# Type III Pantothenate Kinase and a 65-Residue Minibinder, Replacement by Replacement

The target is type III pantothenate kinase from the PVC group of bacteria; the chain used here may be one domain of it.

Target sequence: MTSLVIDIGNTSTSAGYYRNGKVTSVGRCASRFRHLEEVVPIVTKKPVDAVVIASVVPPVNARWKKALKKLGLPKPLFVSCALELGVPVDYPKPDKIGADRLANAAAAAKLMGTPSVVCDFGTALTFDILDPVKGYKGGIICPGLPLMFDYLAEKTALLPHVEPVKTKAVVGRNTKQAMQIGARLGYRGMVREILRALENDFGVTDLPVCCTGGYAGWIFKDWDIAAVIDPKLTLRGVGIIGELNL

Starting binder: MFVVEEDLDLTEEEFRAEVEKEVAAIVENLHPGLSPEEKAELRRRLVEKMMSLWRRMKKAEEESQ

The two are predicted to dock like this:
Amino acid sequence: MTSLVIDIGNTSTSAGYYRNGKVTSVGRCASRFRHLEEVVPIVTKKPVDAVVIASVVPPVNARWKKALKKLGLPKPLFVSCALELGVPVDYPKPDKIGADRLANAAAAAKLMGTPSVVCDFGTALTFDILDPVKGYKGGIICPGLPLMFDYLAEKTALLPHVEPVKTKAVVGRNTKQAMQIGARLGYRGMVREILRALENDFGVTDLPVCCTGGYAGWIFKDWDIAAVIDPKLTLRGVGIIGELNL
Amino acid sequence: MFVVEEDLDLTEEEFRAEVEKEVAAIVENLHPGLSPEEKAELRRRLVEKMMSLWRRMKKAEEESQ
Repeated sequence: MTSLVIDIGNTSTSAGYYRNGKVTSVGRCASRFRHLEEVVPIVTKKPVDAVVIASVVPPVNARWKKALKKLGLPKPLFVSCALELGVPVDYPKPDKIGADRLANAAAAAKLMGTPSVVCDFGTALTFDILDPVKGYKGGIICPGLPLMFDYLAEKTALLPHVEPVKTKAVVGRNTKQAMQIGARLGYRGMVREILRALENDFGVTDLPVCCTGGYAGWIFKDWDIAAVIDPKLTLRGVGIIGELNL
Repeated sequence: MFVVEEDLDLTEEEFRAEVEKEVAAIVENLHPGLSPEEKAELRRRLVEKMMSLWRRMKKAEEESQ
């Protein structure tokens, strides 16, 4: 079975083609597209047997349904906690779990088993925890790295935009350098402390860690924490869920 | 760290060789003040964590065939 898999985020949407655990031909568009022509190049690359969508933007779901129908594509299956995920969900209000986080959990459970944790370096930095007994147990949410690179410049008079660059310095000698150090060292400190706390809670010293999102490589490269990076983790999870329910 | 699409195509021996080089550099850069014995133990532990994670994912890939 070949599936069109779509991850509708708050700002951007990614889509790809899922078959036998593999995601190919990934494309992106704005989540709030205005015209059908914006999505045609990414959703009509090859024939598919199914369409599966993880959406955290409910207002655009109807627009996607209409676009897919107009293009002659299958009626989409929307990821939810009501579907078979390949892992249990033990959460007080499971319908409040974002579909992207459910997809990440499904993928991580299949790829690494439990216990494990997913670190998603998106708009927010999120941790989703997979428990050996309870499955998806919950998560941790932190401000994302866009705060350091974009938001401070937009919301302050004197702080500039900065790019994610490597620095060997531990004390900034200008504003840009100070912000770059704070972003890398600060987020490494946050991630390390959260992972240590999770290891202590599980009583293990080797908690499997899977990372995704655009800044995952920048944080984990040349660092003494073992992790795997899967830039396609969410789309892979959407495909896994599609296979289990179609 | 390793990357799913780049590193799961390696053999276990090839992956271990790459990890041992990566880890050696990491330990020297992040922990230059440790004794040779402490560095060797840190390298061993980090390599085994990486190998354990890689093996889990390699097994899962094979089961999806």

Every structure and every outcome below is computed by a structure prediction model; nothing here has been measured in the lab.

## 1. Met50Tyr

The first variant replaces Met50, in the binder's third helix, with tyrosine. It is expected to perform about as well as the starting design, so methionine stays. Met50 rests against the target's Ala226, and Tyr50 does the same. Nearby, the binder's Leu53 picks up Ala226 but loses Met112, while Phe2 drops one backbone hydrogen bond to Ala227. A likely reason for the small effect is that alanine offers little surface for a larger ring to exploit.

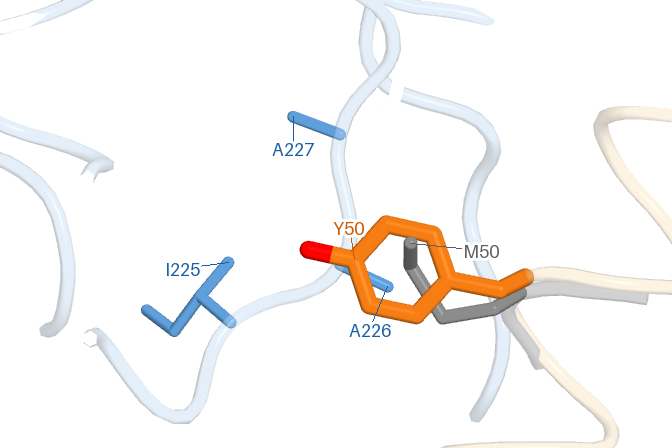
Met50Tyr beside the target's Ile225, Ala226 and Ala227, with the old side chain in gray, the new one in orange and the target's residues in blue. Only one of the repeated predictions is pictured each time, with dashes for its possible hydrogen bonds; the text goes by what most predictions agree on, which may be fewer bonds.

## 2. Glu5Gln and Leu53Pro

This variant makes two replacements: Glu5, in the first helix, becomes glutamine, and Leu53, in the third helix, becomes proline. Together they are expected to change little, and neither is kept. Glu5 forms a salt bridge with the target's Lys232; the uncharged Gln5 lies against Arg236 instead. Leu53 touches Met112, Pro208, Ala227 and Val228, whereas Pro53 keeps only a marginal contact with Val228. At the binder's start, Met1 gains backbone hydrogen bonds to Phe220, Trp223 and Ile225 but gives up its side-chain contacts with Gly217, Phe220 and Lys221. Those new bonds may offset the losses, though the pair can't be untangled.

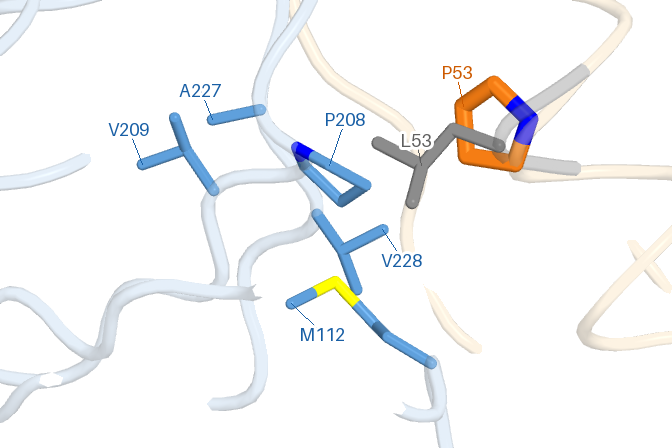
The Leu53Pro half of the pair, near the target's Met112, Pro208, Val209, Ala227 and Val228.

## 3. Leu30Ile

Leu30 sits in the binder's second helix, and here it becomes isoleucine. The variant is predicted to be level with the best design so far, which remains the starting one. Both side chains lie against the target's Trp223 and Asp224. Leucine and isoleucine have the same atoms in a different branching pattern, so an even result is unsurprising. The only other change is that the binder's Met57 loses its contact with Met112.

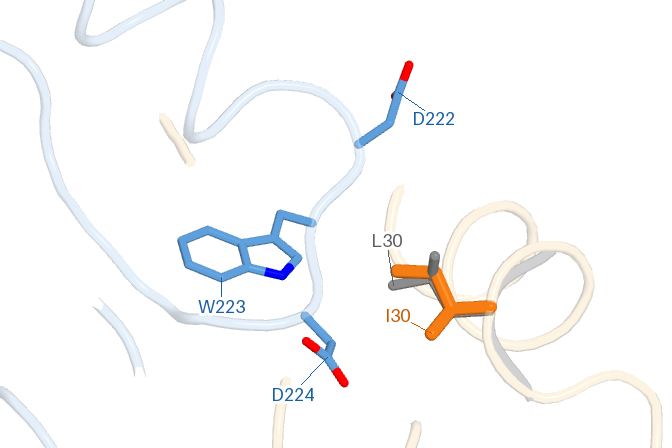
Leu30Ile against the target's Asp222, Trp223 and Asp224.

## 4. Met50Glu

Position 50 comes up again, this time with a replacement that swaps a greasy side chain for a negatively charged one. No real difference is expected, and Met50 is retained. Glu50 has only a marginal contact with Ala226, where methionine had a firm one. Met1 again trades its side-chain contacts with Gly217, Phe220 and Lys221 for backbone hydrogen bonds to Phe220, Trp223 and Ile225. With tyrosine and glutamate both tolerated, the model seems to ask little of this position.

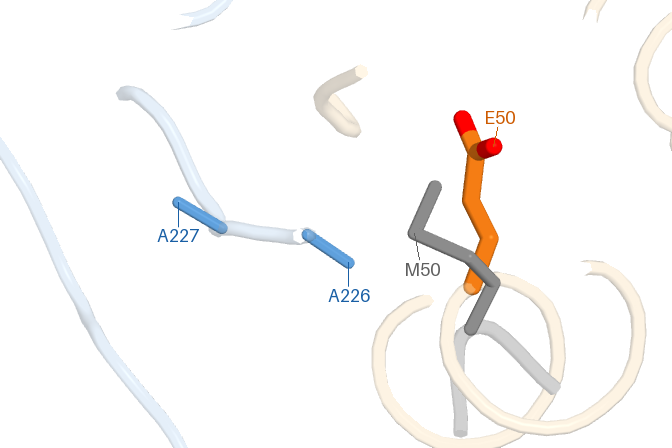
Met50Glu next to the target's Ala226 and Ala227.

## 5. Val3Thr

Val3 belongs to the binder's short N-terminal strand. Replacing it with threonine is expected to leave binding essentially unchanged, so valine stays. Val3 makes only slight contact with the target's Ile229, and Thr3 makes equally slight contact with Val228 and Ile229. The two side chains are similar in size, and a hydroxyl in place of a methyl has little to act on where the target is hardly touched.

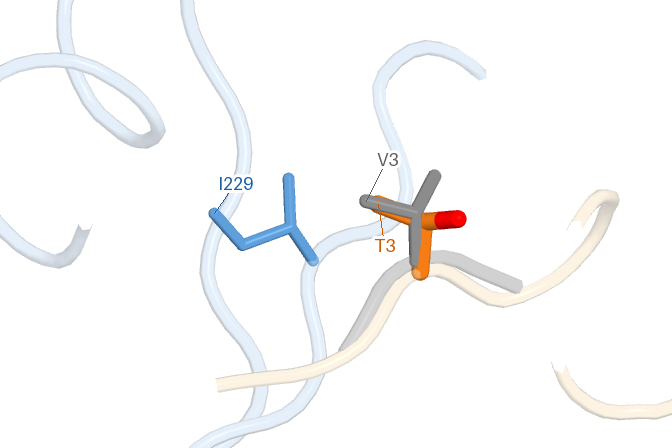
Val3Thr and the target's Ile229.

## 6. Arg56Asn

Arg56, in the third helix, is replaced by asparagine. This variant is expected to hurt, and arginine is kept. The long side chain of Arg56 forms a hydrogen bond to the backbone of the target's Met112 and also lies against Pro208. Asn56 retains only faint contact with Leu111 and Met112. Asparagine is much shorter, so the likely problem is reach: it is polar too, but it can't replace what arginine was doing. Neighboring contacts shift as well, with Leu46 losing Ala226 and Leu53 exchanging Met112 for Ala226.

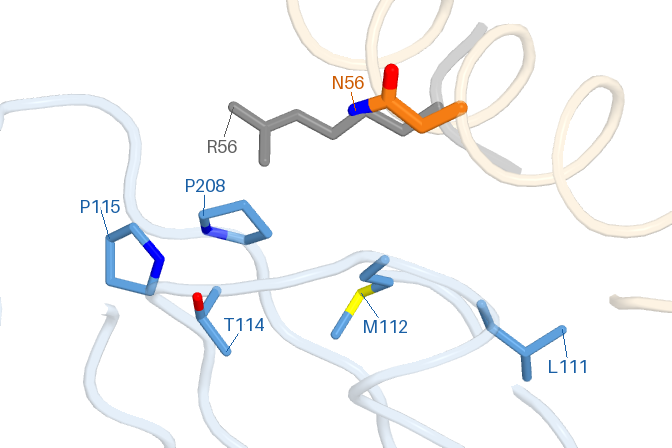
Arg56Asn near the target's Leu111, Met112, Thr114, Pro115 and Pro208.

## 7. Val3Tyr and Ile26Gly

Two replacements arrive together: Val3 in the strand becomes tyrosine, and Ile26 in the second helix becomes glycine. The result is predicted to be a draw, and the best design so far is unchanged. Tyr3 gains contact with the target's Ile229 and Pro231. Ile26 had been set against Asp222, Trp223 and Asp224, and Gly26, with no side chain to offer, keeps only a trace of contact with Asp222. The binder's Glu22 also ends up near Asp222, an unfavorable pairing of like charges. Gains at one end may be balancing losses at the other, but the variant doesn't separate them.

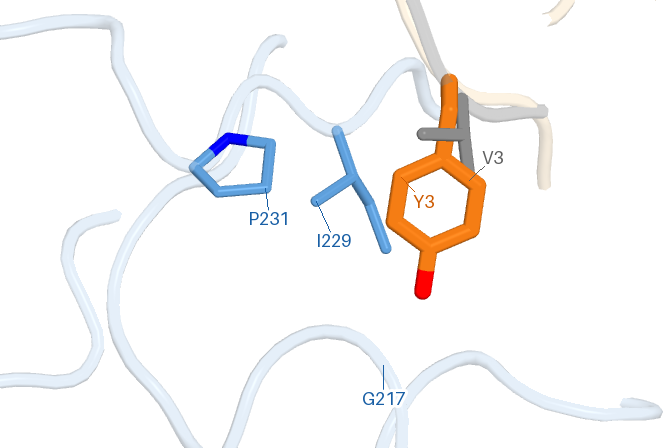
The Val3Tyr half of the pair, with the target's Gly217, Ile229 and Pro231.

## 8. Ile26Asn and Leu53Met

Here Ile26 becomes asparagine and Leu53 becomes methionine. The pair is expected to be neutral, and neither replacement is carried forward. Asn26 still touches Asp222, and its side chain forms a hydrogen bond to the backbone of Trp223 in place of the greasy contacts isoleucine made with Trp223 and Asp224. Met53 covers much the same ground as leucine, reaching Met112, Pro208, Ala226 and Ala227. A polar contact in exchange for a nonpolar one, plus a close match in size and character at 53, would fit an even outcome.

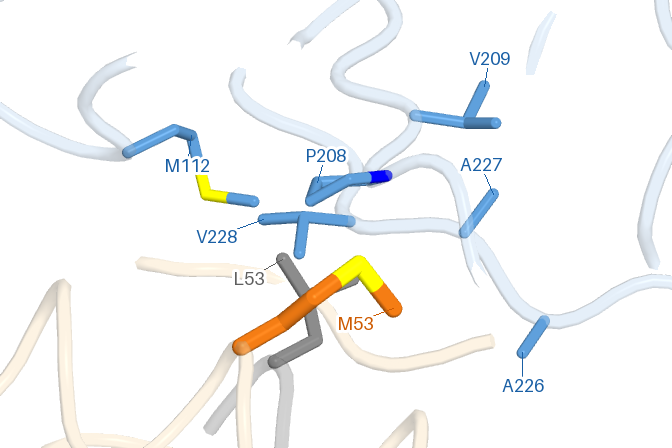
The Leu53Met half of the pair, with the target's Met112, Pro208, Val209, Ala226, Ala227 and Val228.

## 9. Met57Trp and Glu61Met

Both replacements lie toward the end of the third helix: Met57 becomes tryptophan and Glu61 becomes methionine. This variant is expected to help, and it becomes the best design so far, so both changes are carried forward. Met57 sat against the target's Leu111, Met112 and Val228. Trp57 keeps Leu111 and Val228, loses Met112, and adds Cys210 and Asp230. Glu61 had no steady partner, while Met61 rests on Leu111 and Arg236. The probable gain is extra nonpolar surface over a largely greasy patch, but the two were never tested apart, so the credit is shared.

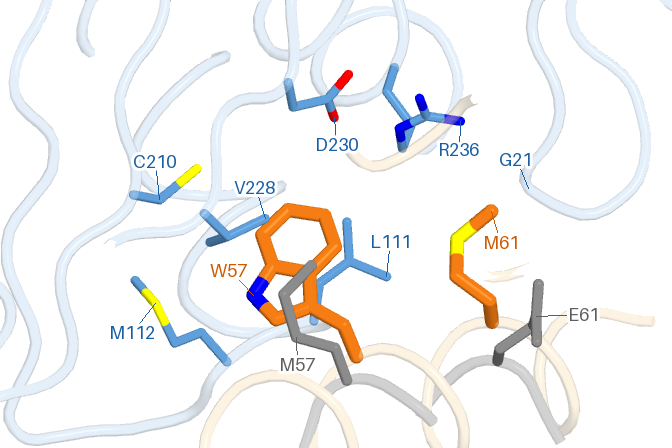
Met57Trp and Glu61Met, with the target's Gly21, Leu111, Met112, Cys210, Val228, Asp230 and Arg236.

## 10. Glu5Arg

Working now from the design with Trp57 and Met61, this variant reverses the charge at position 5. It is expected to come out about even, so Glu5 stays. Glutamate's salt bridge with Lys232 disappears, and Arg5 finds no steady partner on the target, as expected for a positive side chain facing a positive one. The binder's neighboring Glu6, however, forms salt bridges with both Lys232 and Arg236. That substitution of one acid for another may be why the loss costs so little.

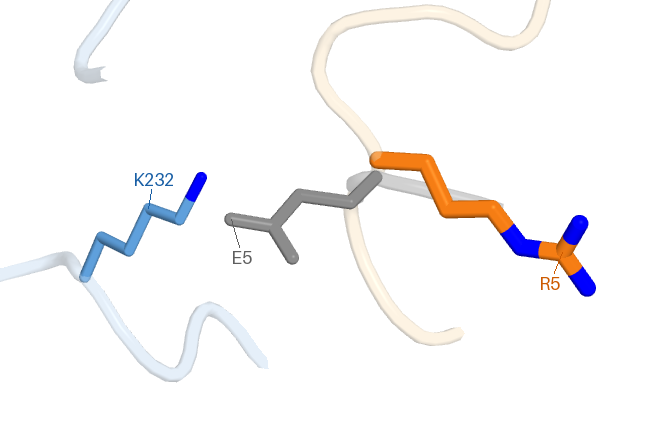
Glu5Arg and the target's Lys232.

## 11. Leu53Val

Leu53 is replaced by valine, a slightly smaller greasy residue. The variant is expected to hurt, and leucine is retained. Val53 keeps Met112 and Val228 but loses Pro208 and Ala227. Lost reach is a tempting explanation, yet it is incomplete: Pro53 lost even more contact in an earlier pair without a predicted penalty, though in a different background. The contacts alone don't settle why valine fares worse.

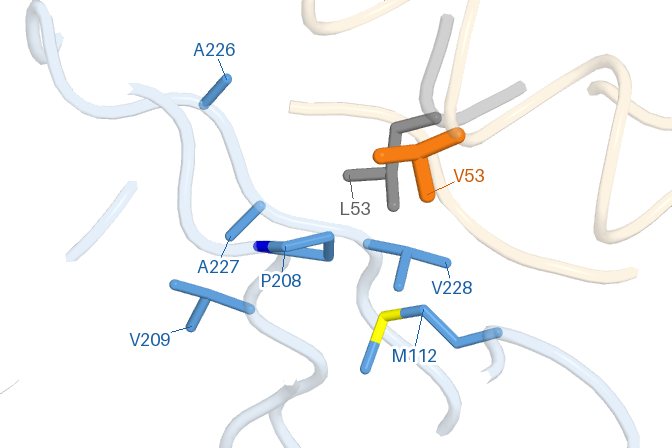
Leu53Val with the target's Met112, Pro208, Val209, Ala226, Ala227 and Val228.

## 12. Lys49Arg and Arg56Gln

Two positions in the third helix change: Lys49 becomes arginine and Arg56 becomes glutamine. Little overall change is predicted, and both original residues remain. The side chain of Lys49 forms a hydrogen bond to the backbone of the target's Thr205; Arg49 instead makes a salt bridge with Asp206. Gln56 loses arginine's hydrogen bond to the Met112 backbone but still lies against Met112. Glutamine is longer than asparagine, which may help it hold that contact, although the new salt bridge could also be covering a loss.

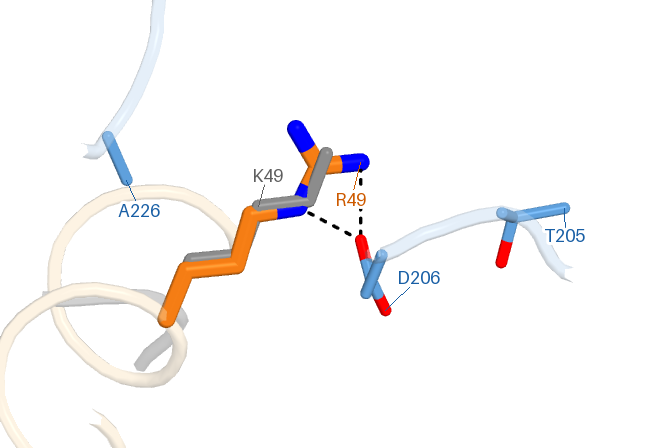
The Lys49Arg half of the pair, near the target's Thr205, Asp206 and Ala226.

## 13. Met50Ile and Ala60Met

Met50 becomes isoleucine and Ala60, further along the same helix, becomes methionine. Together they are expected to hurt, so neither is adopted. Ile50 still touches Ala226. Met60 keeps alanine's contact with Leu111 and adds Lys110. Elsewhere, Met1 loses Gly217 and Lys49 loses its hydrogen bond to the Thr205 backbone. The direct contacts look no poorer than before, so they don't explain the decline, and nothing shows which replacement is responsible.

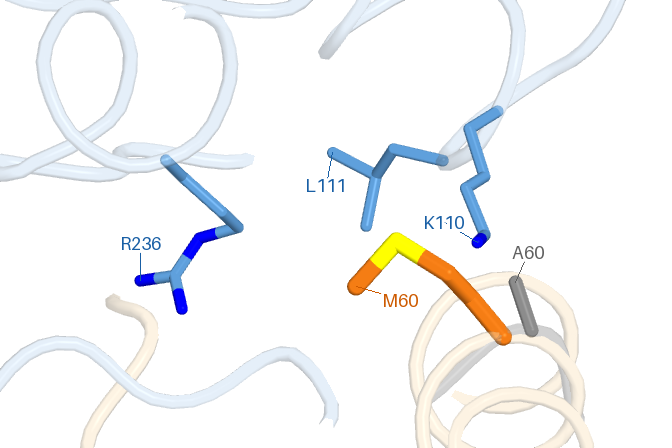
The Ala60Met half of the pair, with the target's Lys110, Leu111 and Arg236.

## 14. Ile26Val

Ile26 in the second helix is trimmed to valine. The variant is predicted to match the best design so far, and isoleucine stays. Val26 keeps all three contacts: Asp222, Trp223 and Asp224. Valine is just one carbon smaller and equally nonpolar, so the site appears to barely notice.

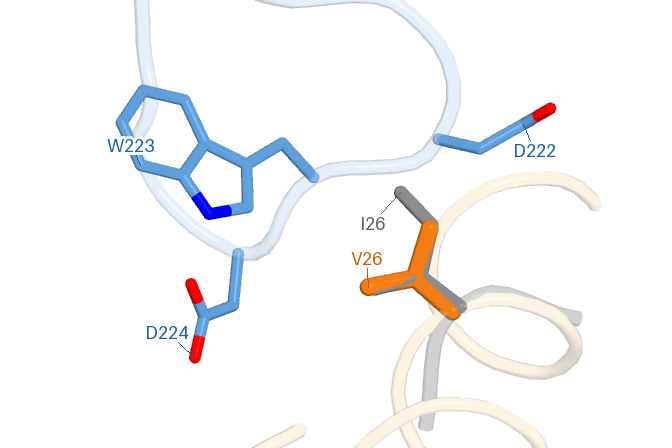
Ile26Val beside the target's Asp222, Trp223 and Asp224.

## 15. Phe2Tyr

Phe2, in the N-terminal strand, becomes tyrosine, which adds a hydroxyl to the ring. This one is expected to help, and it becomes the best design so far, joining Trp57 and Met61. Phe2 lay on Val228 and made backbone hydrogen bonds to Ala227 and Ile229. Tyr2 touches Gly217, Phe220, Lys221 and Ile229 instead, largely the surface Met1 used to cover, while Met1 now makes backbone hydrogen bonds to Phe220 and Trp223. Similar changes at Met1 brought no predicted gain in earlier variants, so they are unlikely to be the whole story. An aromatic ring with a polar edge may simply suit a surface that mixes Phe220 with Lys221.

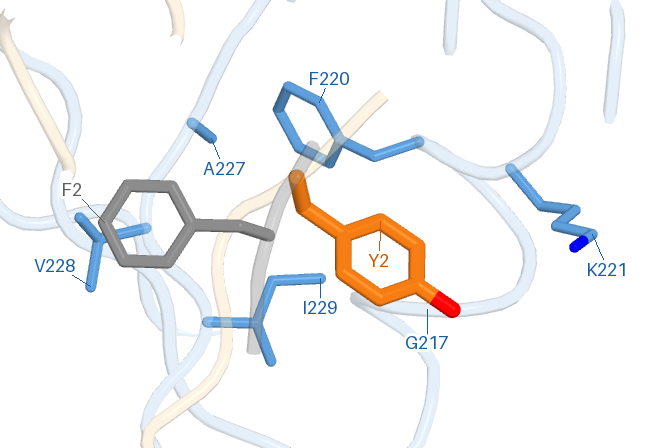
Phe2Tyr with the target's Gly217, Phe220, Lys221, Ala227, Val228 and Ile229.

## 16. Glu5Gln

Glutamine returns to position 5, this time alone. It is expected to make no meaningful difference, and Glu5 is kept. Glu5 now forms salt bridges with Lys232 and Arg236 but also sits near Asp230, which carries the same negative charge. Gln5 gives up the salt bridges for a hydrogen bond to Arg236. Losing both the attraction and the repulsion may leave the balance roughly where it was.

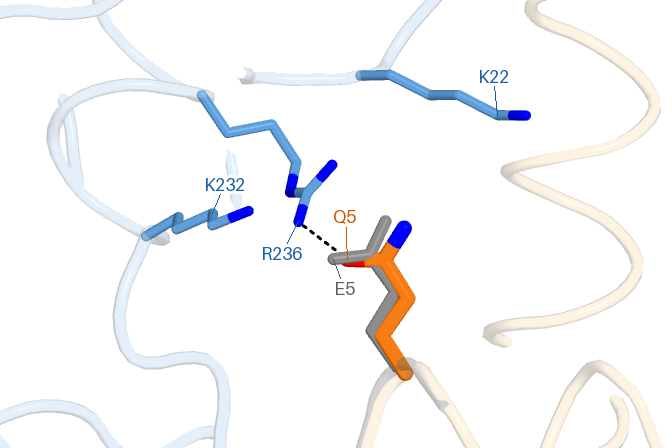
Glu5Gln near the target's Lys22, Lys232 and Arg236.

## The best design overall

The best design combines Phe2Tyr, Met57Trp and Glu61Met, and is predicted to be far better than the starting one.

Final binder: MYVVEEDLDLTEEEFRAEVEKEVAAIVENLHPGLSPEEKAELRRRLVEKMMSLWRRWKKAMEESQ

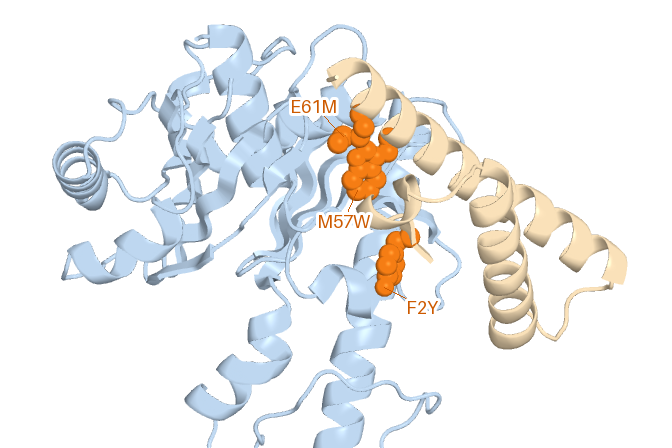
The whole complex, with the target in pale blue, the binder in pale orange and the side chains of Tyr2, Trp57 and Met61 as orange spheres.

## What this target wants from a binder

The predictions favor a binder that pairs a strand with the target's edge around Phe220 to Ile229 and lays a largely nonpolar helix across Leu111, Met112 and Val228. At position 2 they favor tyrosine over phenylalanine, set against Phe220 and Lys221. At 57 and 61 they favor tryptophan and methionine as a pair, with their separate shares unknown.

Position 53 is best left as leucine: valine alone is expected to hurt, while methionine and proline were neutral only alongside other changes. Position 56 calls for a side chain that reaches Met112. Arginine does, asparagine falls short, and glutamine held level only together with Lys49Arg.

Other positions are more forgiving. Next to Trp223, position 26 accepts valine on its own, and position 30 accepts isoleucine. Position 3 tolerates threonine. Glutamate at 5 suits Lys232 and Arg236, but its charge doesn't appear essential, since glutamine and even arginine were predicted to be neutral. Position 50 takes tyrosine or glutamate without a predicted cost, yet isoleucine there combined with methionine at 60 is expected to hurt, so that pairing is best avoided.

The broader lesson is that counting contacts is not enough. Some variants lost several and held level, while another kept its direct contacts and still fell back.